Side-chain swaps in a nanobody against the toxin CcdB

This site on the Caulobacteraceae toxin CcdB posed a mixed chemical problem: a binder had to cover exposed nonpolar side chains while also accommodating the backbone polar groups of a loop and the charges nearby. The binder was a 119-residue nanobody (VHH). No binding measurements entered this account, and every structure and effect was predicted.

Target sequence: MIRQYDVFNNPGASTRAKVPYVVVLQSHLFEALPTVVIAPLMRLEQSARASKVLVEVEFAGEGLVVNAAFLSHIEHRELGRSRGSLAAYEDDIRRAIDRLFTGF

Starting nanobody: QVQLQESGGGLVQSGGSLRLSCAASRNSSRVFEFGWYRQAPGNQRELVASILLGSLTEYVDSVKGRFTISRDIAENTVYLQMNSLNPEDTAVYYCKGKFGLSEDADQYWGKGTQVTVSS

Here is the predicted structure of the unmutated complex.
């Protein structure tokens, strides 16, 4: 069962060192769809603009950045076990997505 | 399909600077990772610098402190600022773009631009 804001390991091995996780942004009410919308959780290596479309979070004892500028989708079967949740950051993530789509 | 178009190559004296650029040619998906590669005569193509998700950079040791990769996400364009050039930097420089995080994400190469550093 995949829920909005669940965190999974990045399935792409070549990028996993710098992008260890992905976060599900799609509501579980759309679980019948074959794919799910995700955003990358990337390591903070410099002050990436703490901008309106980047969300700094703490996950698994590590500071990471949800990068809403690089949304993608993935098939449900490519996601492994949930590693936890970023539901505590819902408001920040929703604001970043709103800004991506509206420019405000 | 997608084309990557490099520009900015040329002939420069040792100690000089050049700025390379590369743009995706059509209104395509955002490039997730850009890379600059170079190939000198007789050598294999090697990674020079990469930028992942607009901010996660990597450089080969021989160019650290001299070269800076950056990108304009809005124009889907990557740059390579090359300072303190020396003859060892002479090569054809290629741009590569990867269109996702997954292993099987589409990847495209530019045609390359010549950089020649005279002593």

Residues were numbered sequentially along each chain, not by an antibody scheme. At the start, nanobody R30 and F32 in CDR1, L53 in CDR2 and framework I73 surrounded target F70. Nanobody L52 and L101 rested on target T15, while nanobody K98 and E103 hydrogen-bonded to target S14. Each variant was built from and compared with the best design so far, called the baseline.

Binding was examined for E103K, in CDR3, and the predicted result was a loss relative to the baseline. The glutamate had hydrogen-bonded to the backbone of target A13 and S14 and to the S14 side chain, whereas lysine only grazed target G12. Lysine cannot accept hydrogen bonds as a carboxylate does, which probably explained the loss.

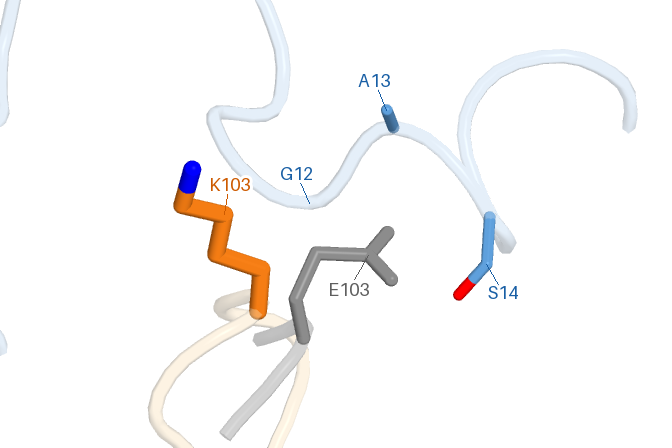
E103K beside target G12, A13 and S14, with the old side chain gray, the new one orange and target residues blue. Each close-up shows one of several predicted models, with close polar atoms joined by dashes; some don't hold up in repeat predictions, and the text doesn't count them.

The E103D variant was expected to bind more avidly than the baseline. Aspartate kept the hydrogen bonds to target A13 and S14 and lay against G12 and A13, while nanobody L101 gained contact with target V19. The shorter side chain may have held the same carboxylate in place with less flexibility to lose. E103D was carried forward.

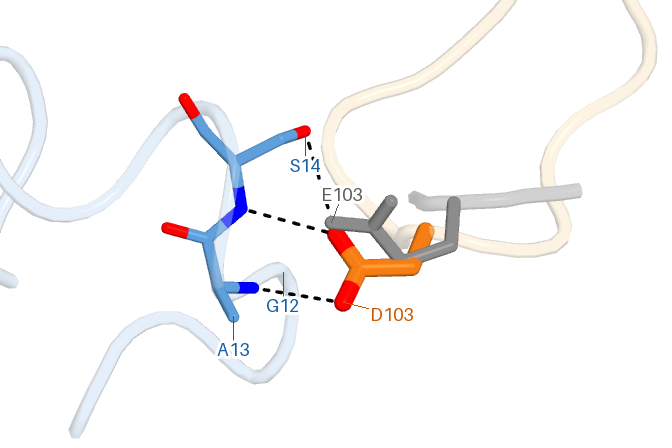
E103D beside target G12, A13 and S14.

L56I, in CDR2, was flagged as probably far looser than the baseline. Leucine had lain against target K18, M42 and E45, but the variant had no reliable pose. Branching nearer the backbone might have disturbed the fit in this background, though no new contacts were available to confirm that.

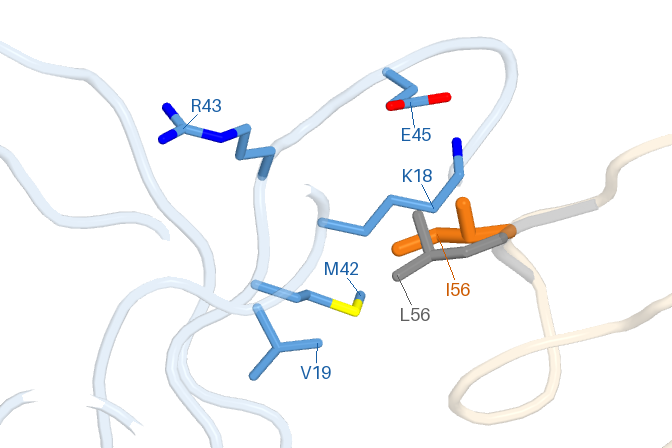
L56I laid onto the earlier design's pose, near target K18, M42 and E45.

For D103Q, the computed effect was unfavorable for binding. Glutamine made only glancing contact with target G12 and A13, the aspartate's hydrogen bonds disappeared, and nanobody L101 left target V19. A longer, neutral amide seemed a poor substitute for an acid at this loop.

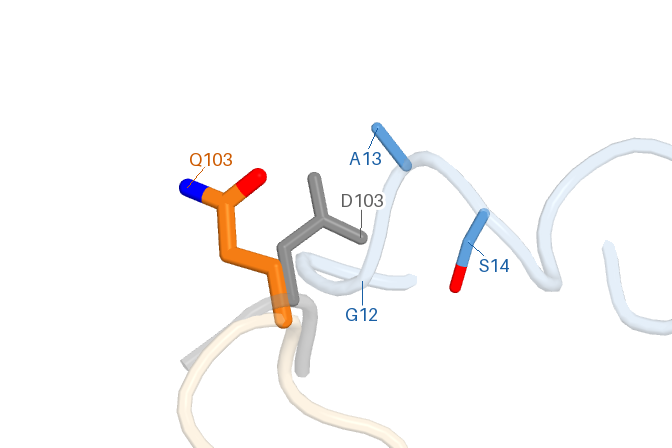
D103Q beside target G12, A13 and S14.

With L52K in place, predicted binding was far weaker than for the baseline. This CDR2 leucine had covered target T15 and V19, and the variant could not be placed with confidence. Burying a charge there, close to target K18, was plausibly costly.

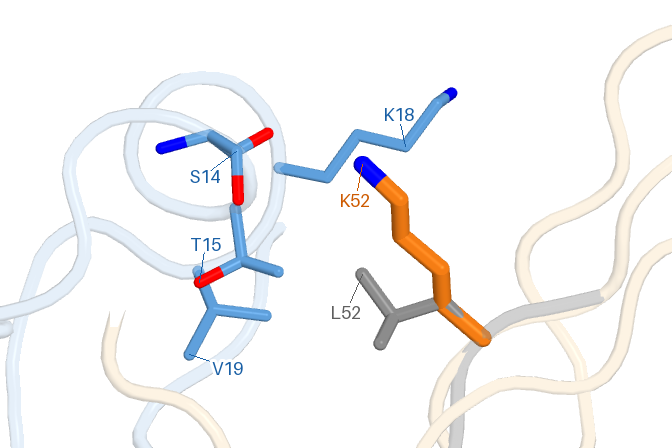
L52K laid onto the earlier design's pose, near target T15, K18 and V19.

When S102L was examined, the modelled result was a large loss against the baseline. The CDR3 serine had only brushed target G12, so its contacts did not explain why no dependable pose remained. Leucine may have been too bulky for this part of the loop.

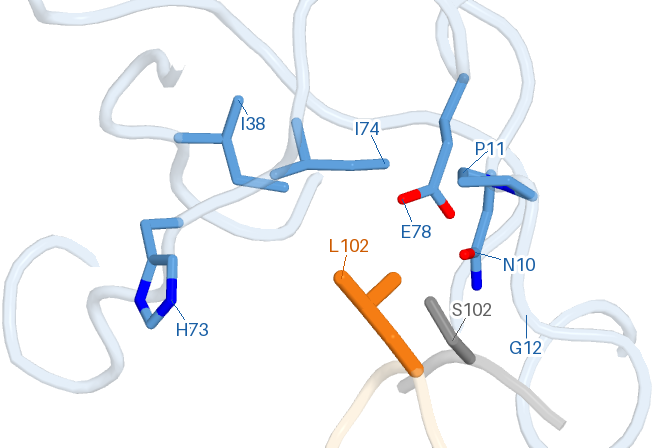
S102L among target N10, G12, I74 and E78.

The L53W+L101P variant was expected to bind much less avidly than the baseline. Nanobody L53 had touched target V19, P40, M42 and F70, with a backbone hydrogen bond to N67. Nanobody L101, in CDR3, had touched target N10, T15 and V19, with a backbone hydrogen bond to T15. No credible pose emerged, and either tryptophan's bulk or proline's backbone constraint could have been responsible.

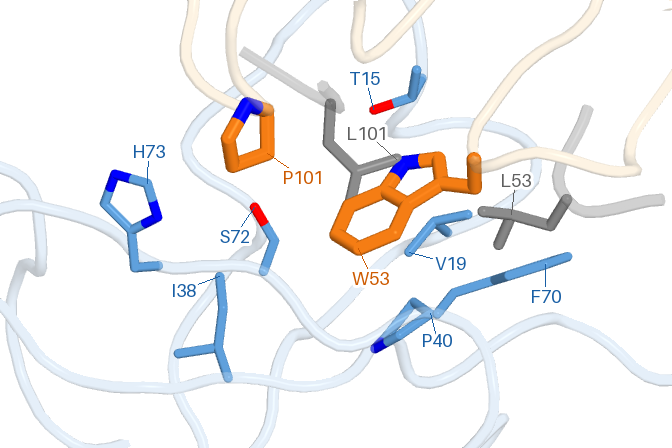
L53W+L101P among target T15, V19, P40 and F70.

L53I+S102D was flagged as probably much looser than the baseline. It reshaped the side chain lying against target P40, M42 and F70 and added a charge beside nanobody D103 and D104. The binding geometry became uncertain, and the two swaps' effects could not be separated.

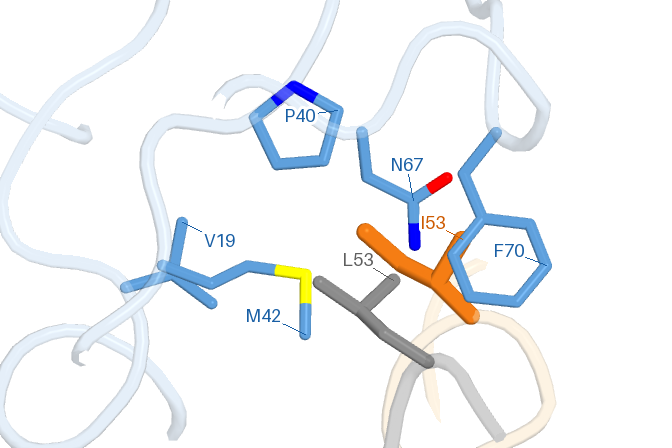
L53I among target P40, M42, N67 and F70.

For L101V, the predicted effect was strongly unfavorable for binding. Leucine had spanned target N10, T15 and V19, while valine gave no trustworthy pose. Since both are nonpolar, reach and shape probably mattered here.

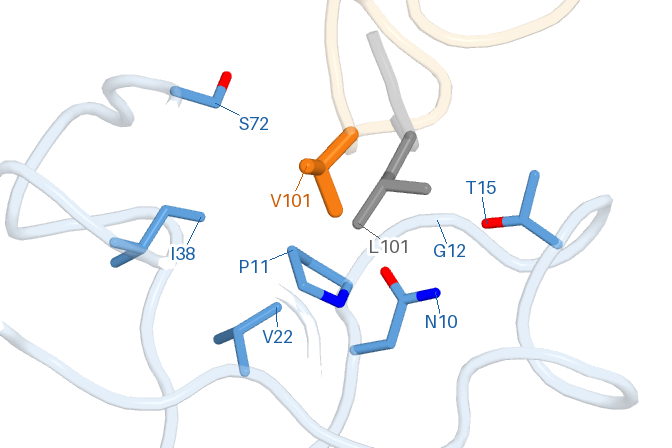
L101V near target N10, T15 and V22.

With L56R in place, computed binding was much weaker than for the baseline. Leucine's contacts with target K18, M42 and E45 gave way to an unresolved pose. Repulsion from target K18 was possible, but the earlier loss with uncharged isoleucine suggested that shape also counted.

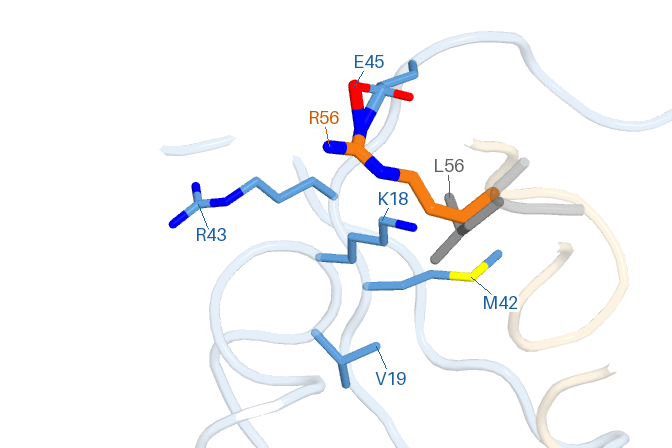
L56R near target K18, M42, R43 and E45.

Binding was examined for L52N, and the prediction was a large loss relative to the baseline. Leucine's cover over target T15 and V19 was replaced by a small amide, and no reliable pose was found. Together with L52K, this suggested a need for nonpolar surface at this position.

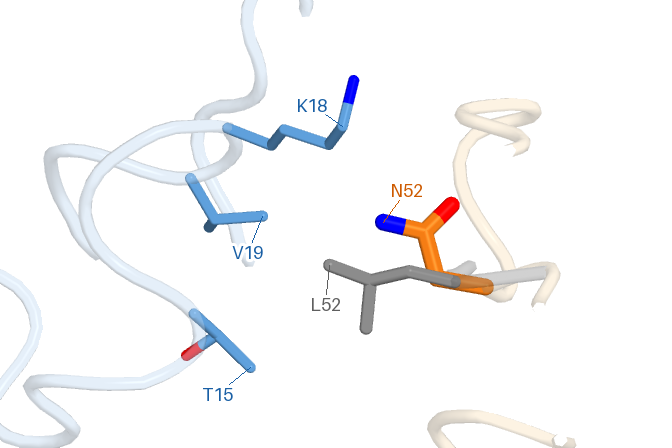
L52N laid onto the earlier design's pose, near target T15, K18 and V19.

The G54E variant was expected to bind more avidly than the baseline. The CDR2 glycine had scarcely reached target F70, whereas glutamate lay against that ring and hydrogen-bonded to target N67. Its methylenes and polar tip apparently suited these neighboring surfaces. Nanobody L101 also gained target P40, while nanobody L53 lost target V19. G54E joined E103D in the baseline.

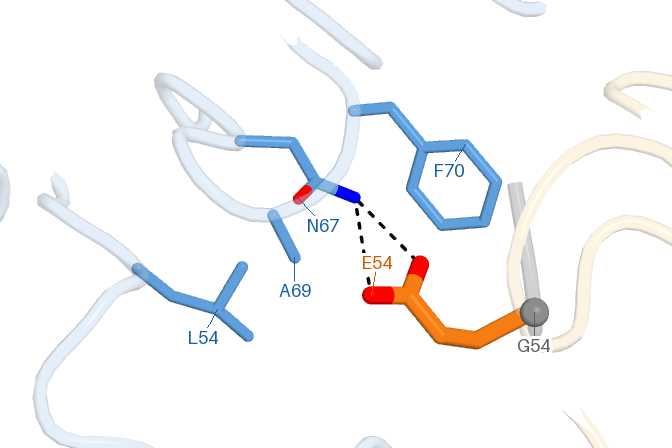
G54E beside target N67, A69 and F70.

L53M+L101W was flagged as probably far looser than the baseline. Both leucines had met target P40, with nanobody L53 also on target M42 and F70, and nanobody L101 on target N10 and T15. The variant lacked a convincing pose. Crowding by tryptophan was plausible, but neither swap was isolated here.

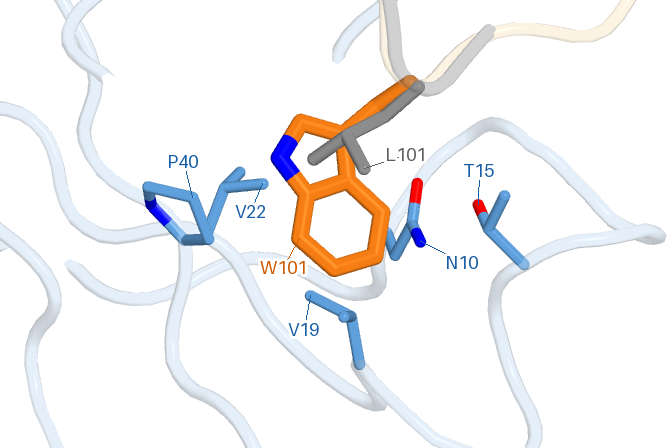
L101W laid onto the earlier design's pose, near target N10, T15 and P40.

For D103E, the modelled effect was strongly unfavorable for binding. Aspartate had hydrogen-bonded to target A13 and S14, and restoring glutamate left the nanobody without a dependable placement. The direction agreed with the earlier preference for aspartate. The contacts did not explain the size of the loss, since glutamate had made those bonds in the starting design.

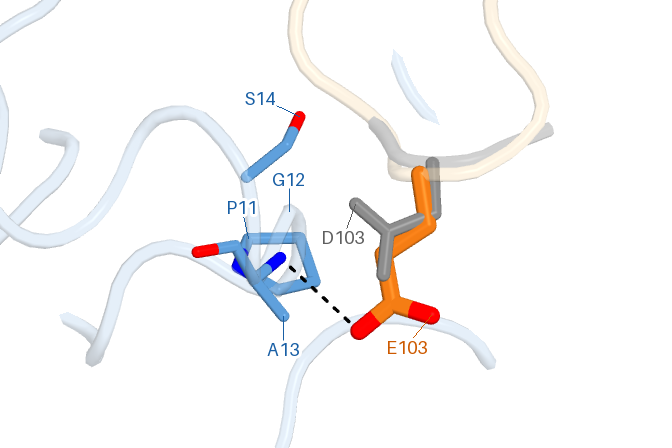
D103E beside target G12, A13 and S14.

With L56I+D104N in place, predicted binding was stronger than for the baseline. In CDR3, D104 had sat near the like charge of target E78, and asparagine replaced that likely repulsion with a hydrogen bond. Isoleucine kept the contacts with target K18 and M42 and added Q46. Nanobody L52 also gained target K18, and nanobody S55 hydrogen-bonded to the backbone of target Q46.

L56I alone had fared badly, which made the charge relief an attractive explanation. However, that variant preceded G54E, and D104N was never tried alone, so the gain belonged to the pair. Both swaps were carried forward.

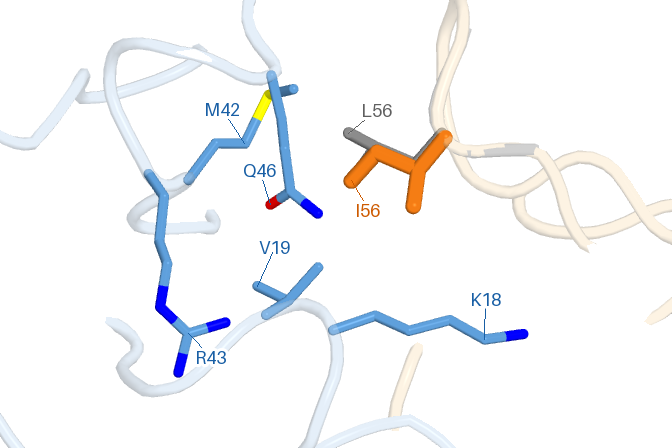
L56I beside target K18, M42 and Q46.

When L53M was examined alone, the computed result was a loss against the baseline. Methionine kept target F70 but traded P40 and M42 for S72. Nanobody L52 lost target K18, and nanobody D103 lost a hydrogen bond to target S14. The flexible, unbranched chain seemed to fill the nonpolar patch less well than leucine.

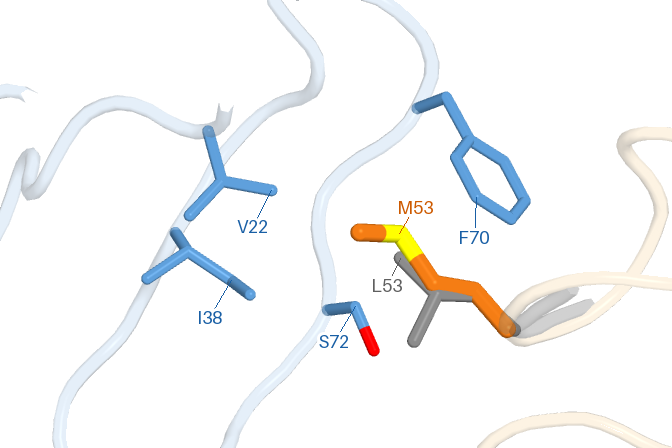
L53M with the old binder laid onto the new pose, near target F70 and S72.

F32I, in CDR1, was flagged as probably looser than the baseline. Phenylalanine had rested on target F70 and S72, whereas isoleucine met target I74 and E78 in a different pose. The aromatic ring may have helped set the nanobody's orientation.

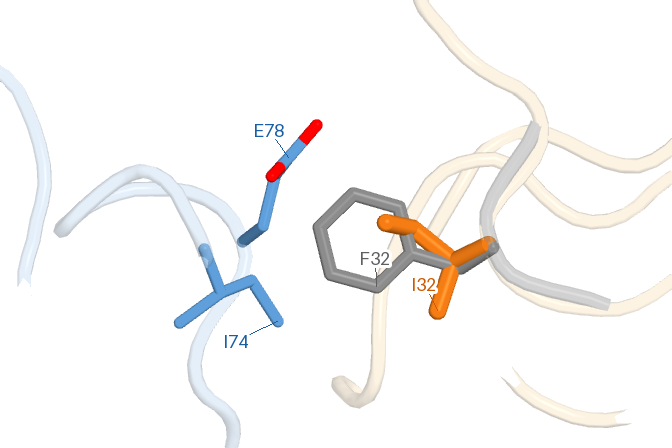
F32I with the old binder laid onto the new pose, near target I74 and E78.

For F32S, the predicted effect was unfavorable for binding. Serine barely reached target F70 and no longer covered S72. Nanobody R71 gained contact with target F70, but that apparently did not make up for the missing ring.

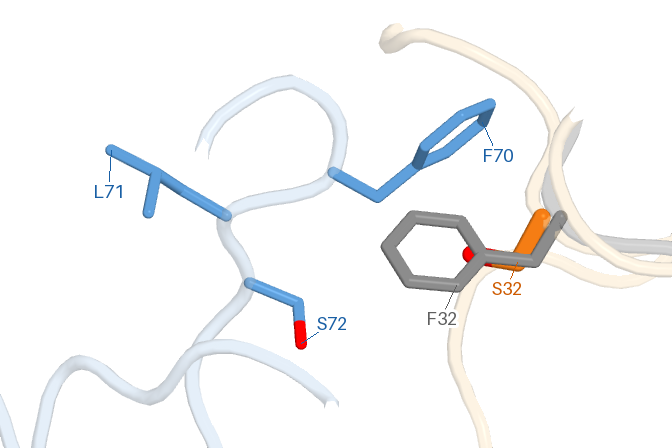
F32S beside target F70, L71 and S72.

The best design overall was G54E+L56I+E103D+D104N. It was predicted to bind far better than the start, although confidence in its modelled interface was only moderate.

Final nanobody: QVQLQESGGGLVQSGGSLRLSCAASRNSSRVFEFGWYRQAPGNQRELVASILLESITEYVDSVKGRFTISRDIAENTVYLQMNSLNPEDTAVYYCKGKFGLSDNADQYWGKGTQVTVSS

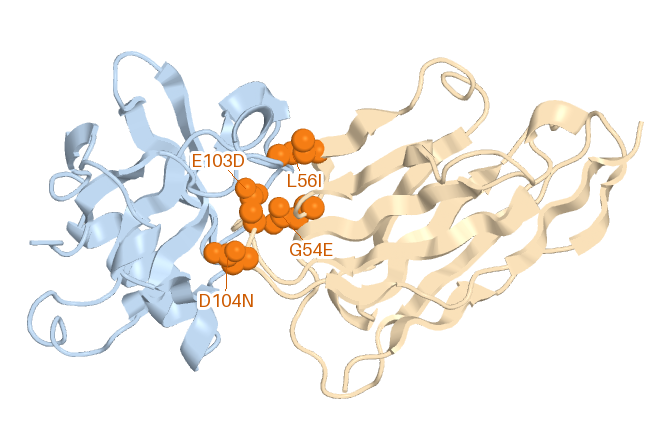
The whole final complex, with the target pale blue, the nanobody pale orange and the side chains that differ from the start as orange spheres.

The predictions favored a binder that enclosed target F70 and covered the nonpolar surface beside it. On the nanobody, this meant an aromatic ring at 32, leucine at 53 against target P40, M42 and F70, and leucines at 52 and 101 around target T15. Glutamate at 54 added both contact with target F70 and a hydrogen bond to target N67. Nanobody R30 and I73 also met target F70, and nanobody E33 and E58 formed salt bridges with target K18, but these four were never varied.

Around that core, the predictions favored a short acid at nanobody position 103 for target A13 and S14, and a neutral amide at 104 facing target E78, paired with isoleucine at 56. Serine was best kept at 102, where it also hydrogen-bonded to target E78 in the final design. The predictions argued against polar side chains at 52, arginine at 56, leucine at 102, lysine, glutamine or the longer acid at 103, and loss of the ring at 32. Even conservative replacements of the leucines at 53 and 101 were disfavored.